Q: A phenylalanine near the end of the target's chain sits beside proline, leucine and tyrosine in a largely nonpolar patch. The target is cilia and flagella associated protein 20: VRNGHIKRITDNDIQSLVLEIEGTNVSTTYITCPADPKKTLGIKLPFLVMIIKNLKKYFTFEVQVLDDKNVRRRFRASNYQSTTRVKPFICTMPMRLDDGWNQIQFNLSDFTRRAYGTNYIETLRVQIHANCRIRRVYFSDRLYSEDELPAEFRLYLPVQNKAK

The starting design is a 79-residue minibinder: ELRHASPVSFPASPNLRAYVFIFLRDLPAGPGGRPRFASLEFEVSEVPASASEAEVERIERRYARRLRRRIAALEAANQ

Predicted starting complex, target first:
């Protein structure tokens, strides 16, 4: 990436290693999972949760799902989109980030039903663009309260004193 | 269980490429055996631009082994 980077760094606010994706060209600075366009994740858990830090720059995220009409639908969320726009294969929507660290929760079954009138089957691909820091990206079968999460999924870990 | 998603790479400097290795981790299922969580795990390594595909695969396997050990430790702590 010519005018950006993707690095593991320590975030001072949470004292943890995070992935930083930063760049001037949001559309070309990204990671995509899986990278091979012929492969898919095959995740059948309808809730997508991201623990991400707002870098006060443009940010975009995409997720591609398969619905029960066997159509691949992309949901693109960005902090510079003002309105939701639904097209046959892509739905773009606004996403506001608070200052600092955010827990972003997407109900992919709800998105699919509301945008297309179809049912979610599985998640095929996730694509995360500049600009953000990522602590975790995970899928779950429902939303869980902080007390129900594995400790490693919480924004602030319990005291994890790895002696230096 | 840890699945490898194909890595993403890009130039980091004239002689280094940065690789983002991505792993899909299923967390232990509840009593009914159904998965409740799946997590994306990321590792970044700067690798000589001249490195062969086989060399990159060896590096990815090393990160996968390290990650599996860390996961085993976390799960042994009864989480």
């Amino acid at each position: 990436v010519r005018n950006g980077h993707i690095k593991r760094i320590t975030d001072n606010d949470i004292q943890s290693l995070v992935l930083e994706i930063e760049g001037t060209n949001v559309s070309t600075t990204y990671i995509t999972c899986p990278a091979d366009p012929k492969k898919t994740l095959g995740i059948k858990l309808p809730f997508l949760v991201m623990i991400i830090k707002n870098l006060k720059k443009y940010f975009t995220f995409e997720v591609q799902v398969l619905d029960d009409k066997n159509v691949r639908r992309r949901f693109r969320a960005s902090n510079y989109q003002s309105t939701t726009r639904v097209k046959p294969f892509i739905c773009t929507m606004p996403m506001r980030l608070d200052d600092g660290w955010n827990q972003i929760q997407f109900n992919l079954s709800d998105f699919t039903r509301r945008a297309y009138g179809t049912n979610y089957i599985e998640t095929l691909r996730v694509q995360i663009h500049a600009n953000c820091r990522i602590r975790r990206v995970y899928f779950s079968d429902r939303l869980y309260s902080e007390d129900e999460l594995p400790a490693e999924f919480r924004l602030y870990l319990p005291v994890q004193n790895k002696a230096k | 269980e840890l699945r490898h998603a194909s890595p993403v790479s890009f130039p980091a400097s004239p002689n280094l490429r940065a690789y983002v290795f991505i792993f899909l981790r299923d967390l232990p299922a509840g009593p009914g055996g159904r998965p409740r969580f799946a997590s994306l795990e990321f590792e970044v390594s700067e690798v000589p631009a001249s490195a062969s595909e086989a060399e990159v695969e060896r590096i990815e396997r090393r990160y996968a082994r390290r990650l599996r050990r860390r996961i085993a430790a976390l799960e042994a702590a009864n989480q």

How do they meet?

A: The binder's third strand pairs with the target's backbone at Val137, Phe139 and Asp141, near that phenylalanine, Phe153. All structures and binding changes here are computed, not measured.

Q: Binder Pro35, in strand 3, grazes target Leu45. Would P35R make the binder better?

A: Probably, yes, and this candidate becomes the baseline. Arg35 only brushes target Asp141, while binder Val8 picks up target Thr32. Charge attraction may contribute, but the contacts explain little.

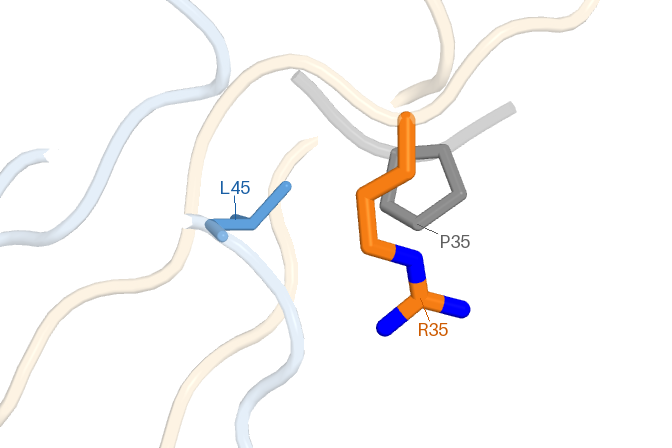
P35R near target Leu45, with the old side chain gray, the new one orange and target residues blue. The close-ups each come from a single predicted structure, whose polar contacts are dashed; a bond that most other predictions lack is treated as absent in the text.

Q: Binder Phe10 touches target Val1 and Ile6, Arg25 pairs with target Glu152 near Arg136, Arg34 grazes target Asp141, and Val44 meets target Arg8. Would F10Q/R25K/R34K/V44Y hurt binding?

A: Yes, it's predicted to hurt. Gln10 meets target His5 and hydrogen-bonds to Ile6's backbone, Lys25 keeps the salt bridge, Lys34 has no steady partner, and Tyr44 adds target Lys7. Losing Phe10's ring may cost something, but no swap can be blamed individually.

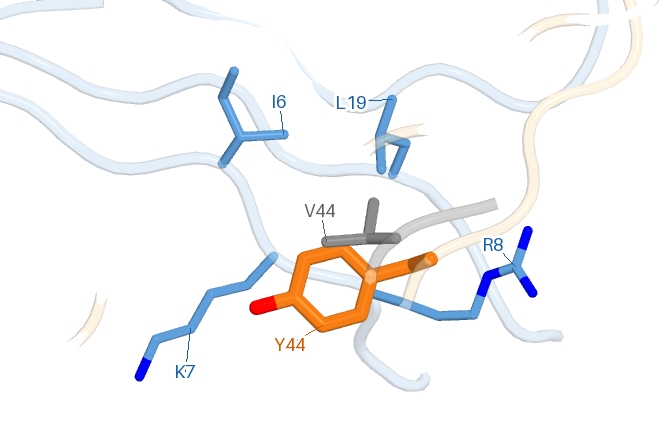
V44Y with target Ile6, Lys7, Arg8 and Leu19.

Q: Binder Val8, in strand 1, rests on target Thr32. Should V8L go into affinity maturation?

A: No; it's predicted to undermine binding. Leu8 also reaches target Ile31 and Ala35, but binder Ala5 loses target Pro34. The longer side chain may nudge the strand out of place.

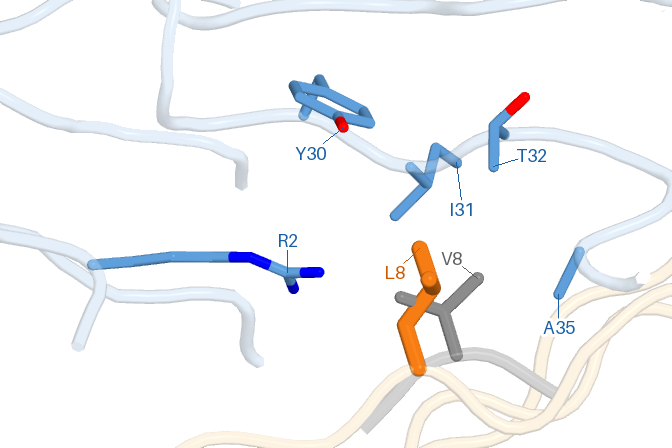
V8L with target Ile31, Thr32 and Ala35.

Q: Further along, binder Pro11 skims target Val1. Would P11R be an improvement?

A: Probably not; it looks far worse. Arg11 hydrogen-bonds to target Tyr30, but binder Ala5, Ser6 and Phe10 each lose a contact. Proline's rigidity may help seat strand 1.

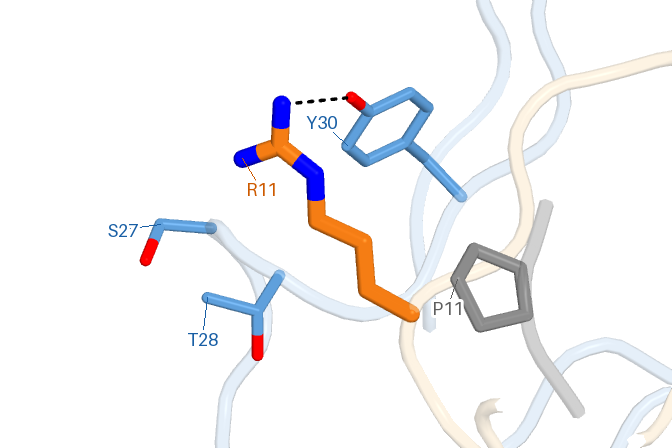
P11R near target Ser27, Thr28 and Tyr30, with the old binder laid onto the new pose.

Q: Binder Leu27 covers target Pro150 and Phe153. Arg34 grazes target Asp141, Arg36 pairs with its backbone, and Leu40 lies against target Val126 and Val137. Would L27A/R34Y/R36K/L40N weaken binding?

A: Yes, severely, by prediction. The binder shifts, its Ala27, Tyr34 and Lys36 hold no steady contacts, and Asn40 hydrogen-bonds to target Thr32's backbone. Removing both nonpolar leucines is a plausible cause, though the swaps aren't separated.

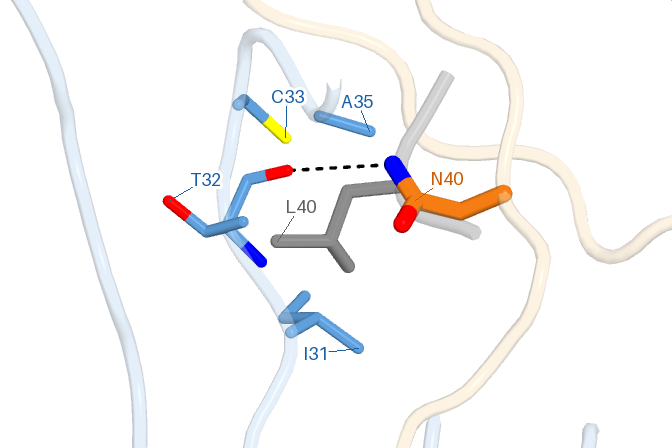
L40N near target Ile31, Thr32 and Cys33, with the old binder laid onto the new pose.

Q: Besides touching those valines, binder Leu40 pairs with target Val137's backbone. Does L40I belong in affinity maturation?

A: It's optional; predicted binding is about the same, so Leu40 stays. Ile40 keeps those contacts and adds target Phe139, suggesting that a similar nonpolar side chain serves equally well.

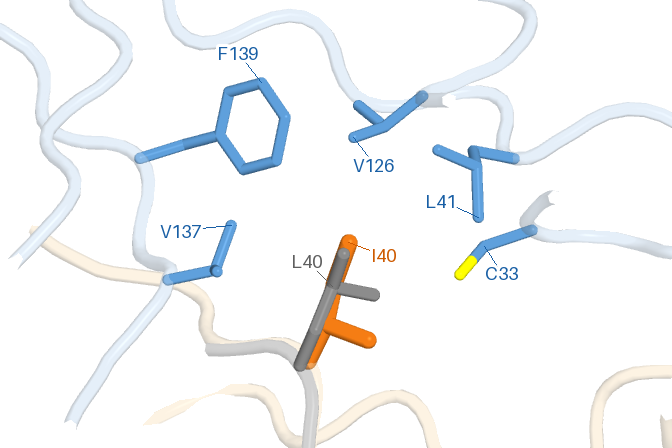
L40I with target Val126, Val137 and Phe139.

Q: Next door, binder Ser39 touches target Phe153. Would S39V make a better binder?

A: Probably not; it looks unchanged, and the baseline stands. Val39 leans on target Tyr138 instead, perhaps an even trade between aromatic neighbors.

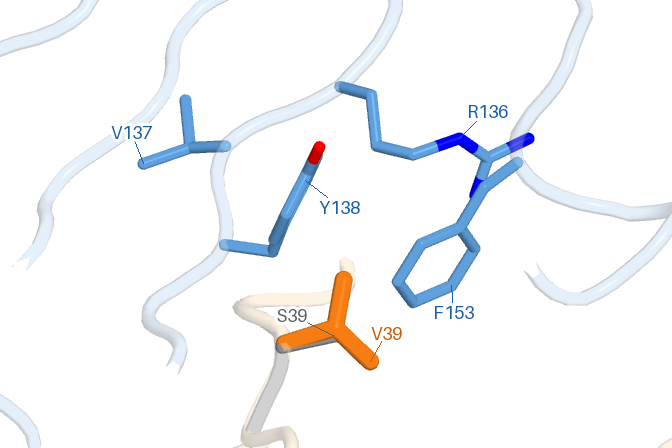
S39V with target Tyr138 and Phe153.

Q: Back at binder Leu40, against target Val126 and Val137, would L40F hurt how the binder sticks?

A: No, likely no real effect, and the baseline keeps leucine. Phe40 additionally reaches target Cys33, Leu41 and Phe139. The pocket seems to accommodate a ring without rewarding it.

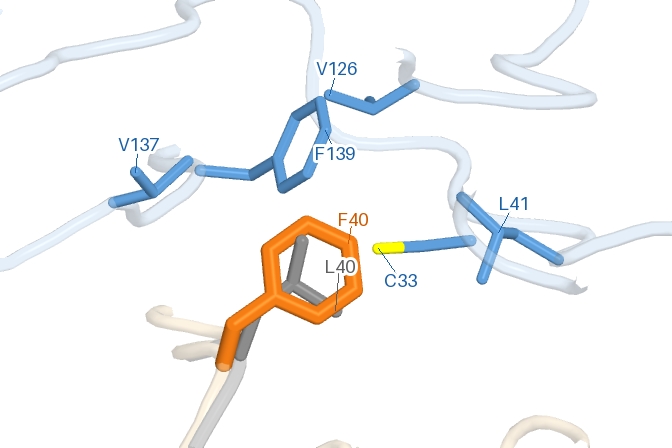
L40F with target Cys33, Leu41, Val126, Val137 and Phe139.

Q: Leu74, on the binder's helix, rests against target Glu152. Should L74A go forward?

A: It's optional; modelled binding seems unaffected, so it's left out. Ala74 still touches that glutamate, and binder Asn78 gains a hydrogen bond to target Ala151's backbone. Bulk here appears dispensable.

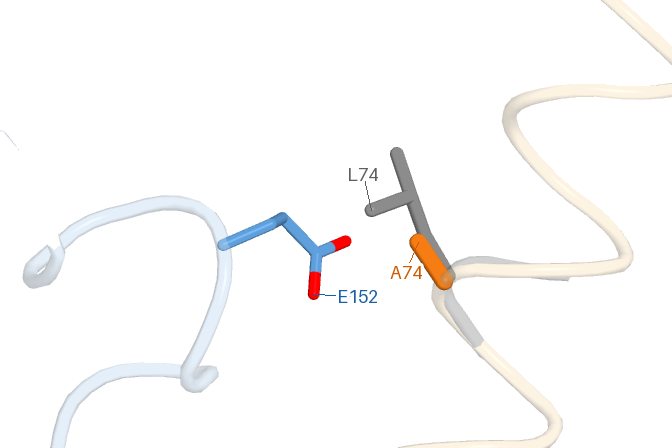
L74A with target Glu152.

Q: Binder Phe37, in strand 3, sits among target Tyr138, Ser140, Tyr144, Leu149, Pro150 and Phe153. Would F37K improve things?

A: Probably not; it looks far worse. The candidate can't be placed reliably on the target. Lysine presumably fills this nonpolar hollow poorly, and burying its charge would be costly.

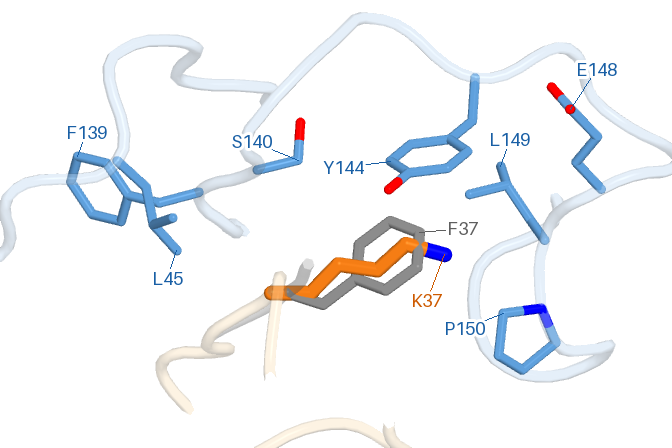
F37K with target Ser140, Tyr144, Leu149 and Pro150.

Q: Binder His4 has no steady partner, Val8 touches target Thr32, Leu27 covers target Pro150 and Phe153, and Leu74 meets target Glu152. Would H4D/V8M/L27I/L74E hurt?

A: Yes, weaker binding is expected. Asp4 stays free, Met8 adds target Ile31 and Ala35, Ile27 loses target Pro150, and Glu74 puts negative charge beside target Glu152. Repulsion could be responsible, as could bulk at position 8, echoing V8L.

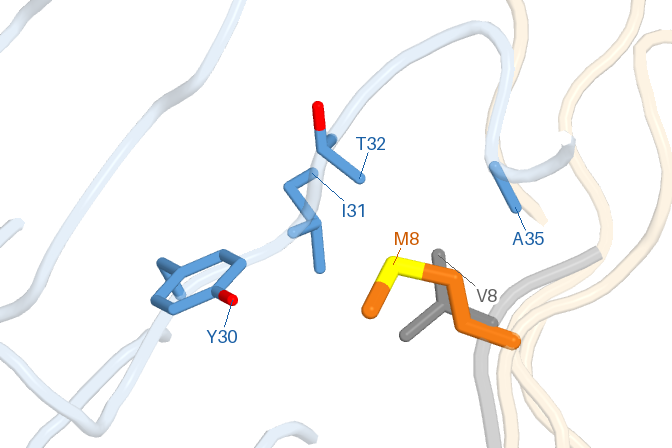
V8M with target Tyr30, Ile31, Thr32 and Ala35.

Q: With binder Leu40 still on target Val126 and Val137, should L40E enter affinity maturation?

A: No; it's predicted to undermine binding badly, and no trustworthy arrangement emerges. Since isoleucine and phenylalanine are tolerated, the likely problem is a charge in an oily pocket.

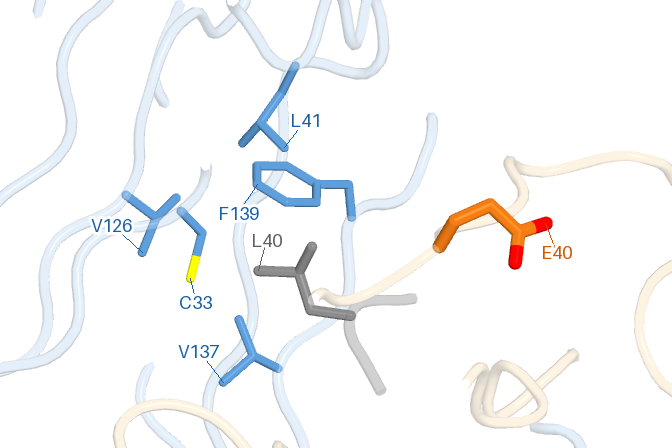
L40E laid onto the earlier design's pose, with target Val126, Val137 and Phe139.

Q: Binder Pro7, in strand 1, lightly touches target Ala35. Would P7R make the binder better?

A: Probably, yes; it joins P35R in the baseline. Arg7 itself hardly engages, but binder Ser6 now hydrogen-bonds to the backbone of target Thr32 and Ala35 and meets Cys33, while some nearby packing goes. Removing proline may let the strand settle differently.

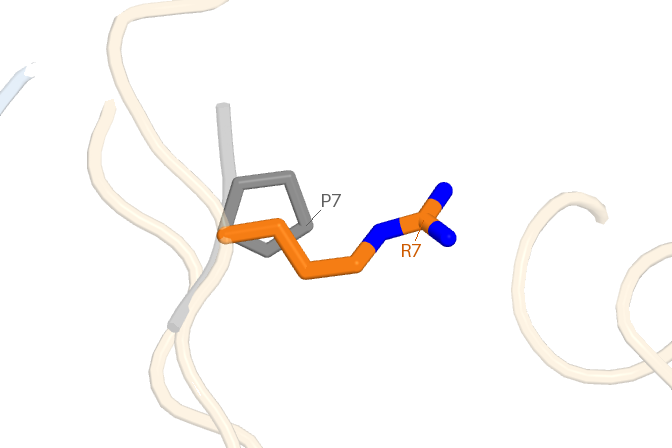
P7R, with no target residue close enough to draw.

Q: Binder Asn15 lies in a loop with no steady target contact. Would N15D hurt binding?

A: No, the prediction shows no real effect, and the baseline stands. Binder Phe10 loses target Val1, but Asp15 stays clear of the interface, which probably explains the tolerance.

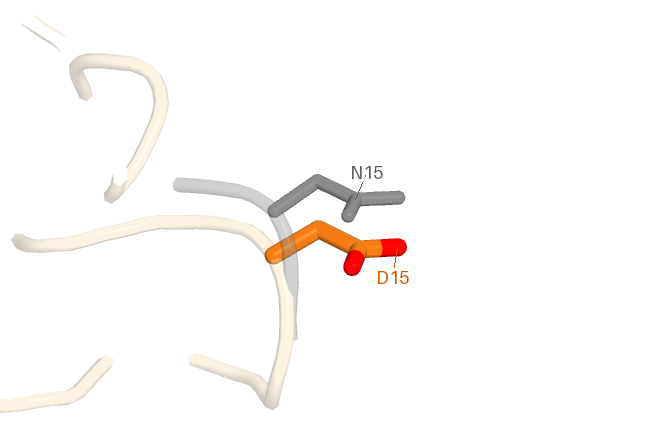
N15D, with no target residue near enough to show.

Q: In this baseline, binder Asn15 and Pro28 lack steady contacts, Leu27 and Ser39 touch target Phe153, and Ser39 hydrogen-bonds to target Arg136. Should N15D/L27M/P28R/S39V go forward?

A: Yes; it's predicted to boost binding and becomes the baseline. Met27 spans target Pro150 and Phe153, Val39 spans target Tyr138 and Phe153, and Asp15 and Arg28 stay free. Binder Arg35 also gains a hydrogen bond to target Glu148's backbone. N15D and S39V each look neutral alone, the latter on an earlier baseline, so the gain may come from L27M, P28R or the combination.

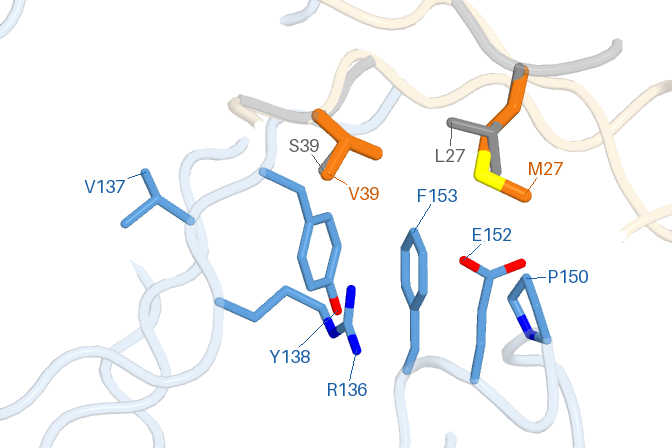
S39V and L27M with target Tyr138, Pro150 and Phe153.

Q: Which design comes out best overall?

A: The one carrying P7R/N15D/L27M/P28R/P35R/S39V, predicted to bind far better than the start, with a confidently modelled interface: ELRHASRVSFPASPDLRAYVFIFLRDMRAGPGGRRRFAVLEFEVSEVPASASEAEVERIERRYARRLRRRIAALEAANQ

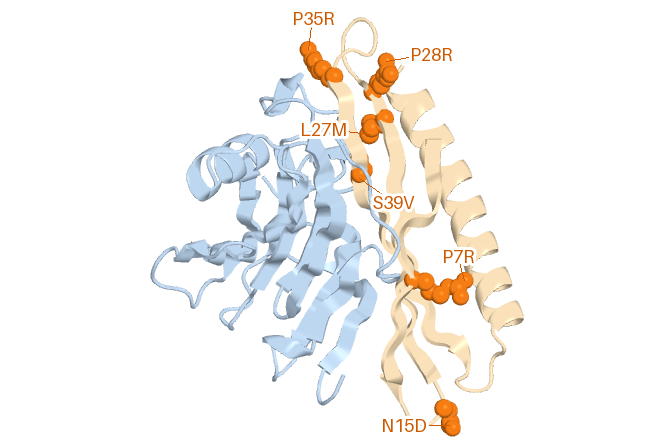
The final complex, target pale blue and binder pale orange, with side chains that differ from the start as orange spheres.

Q: What does this target want from a binder?

A: The predictions favor a strand whose positions 36, 38 and 40 pair with the backbone of target Asp141, Phe139 and Val137. Along it, they favor Phe37 in the hollow by target Tyr138 and Phe153, and leucine, isoleucine or phenylalanine at binder position 40. Nonpolar Met27 and Val39 extend the binder's cover of that same target phenylalanine.

Arginine is favored over proline at binder positions 7 and 35, possibly for indirect reasons, whereas position 11 does much better keeping proline. Binder positions 15 and 74 tolerate aspartate and alanine respectively. The predictions argue most clearly against charge at binder positions 37 and 40, also against extra bulk at 8, and more tentatively against an acid facing target Glu152.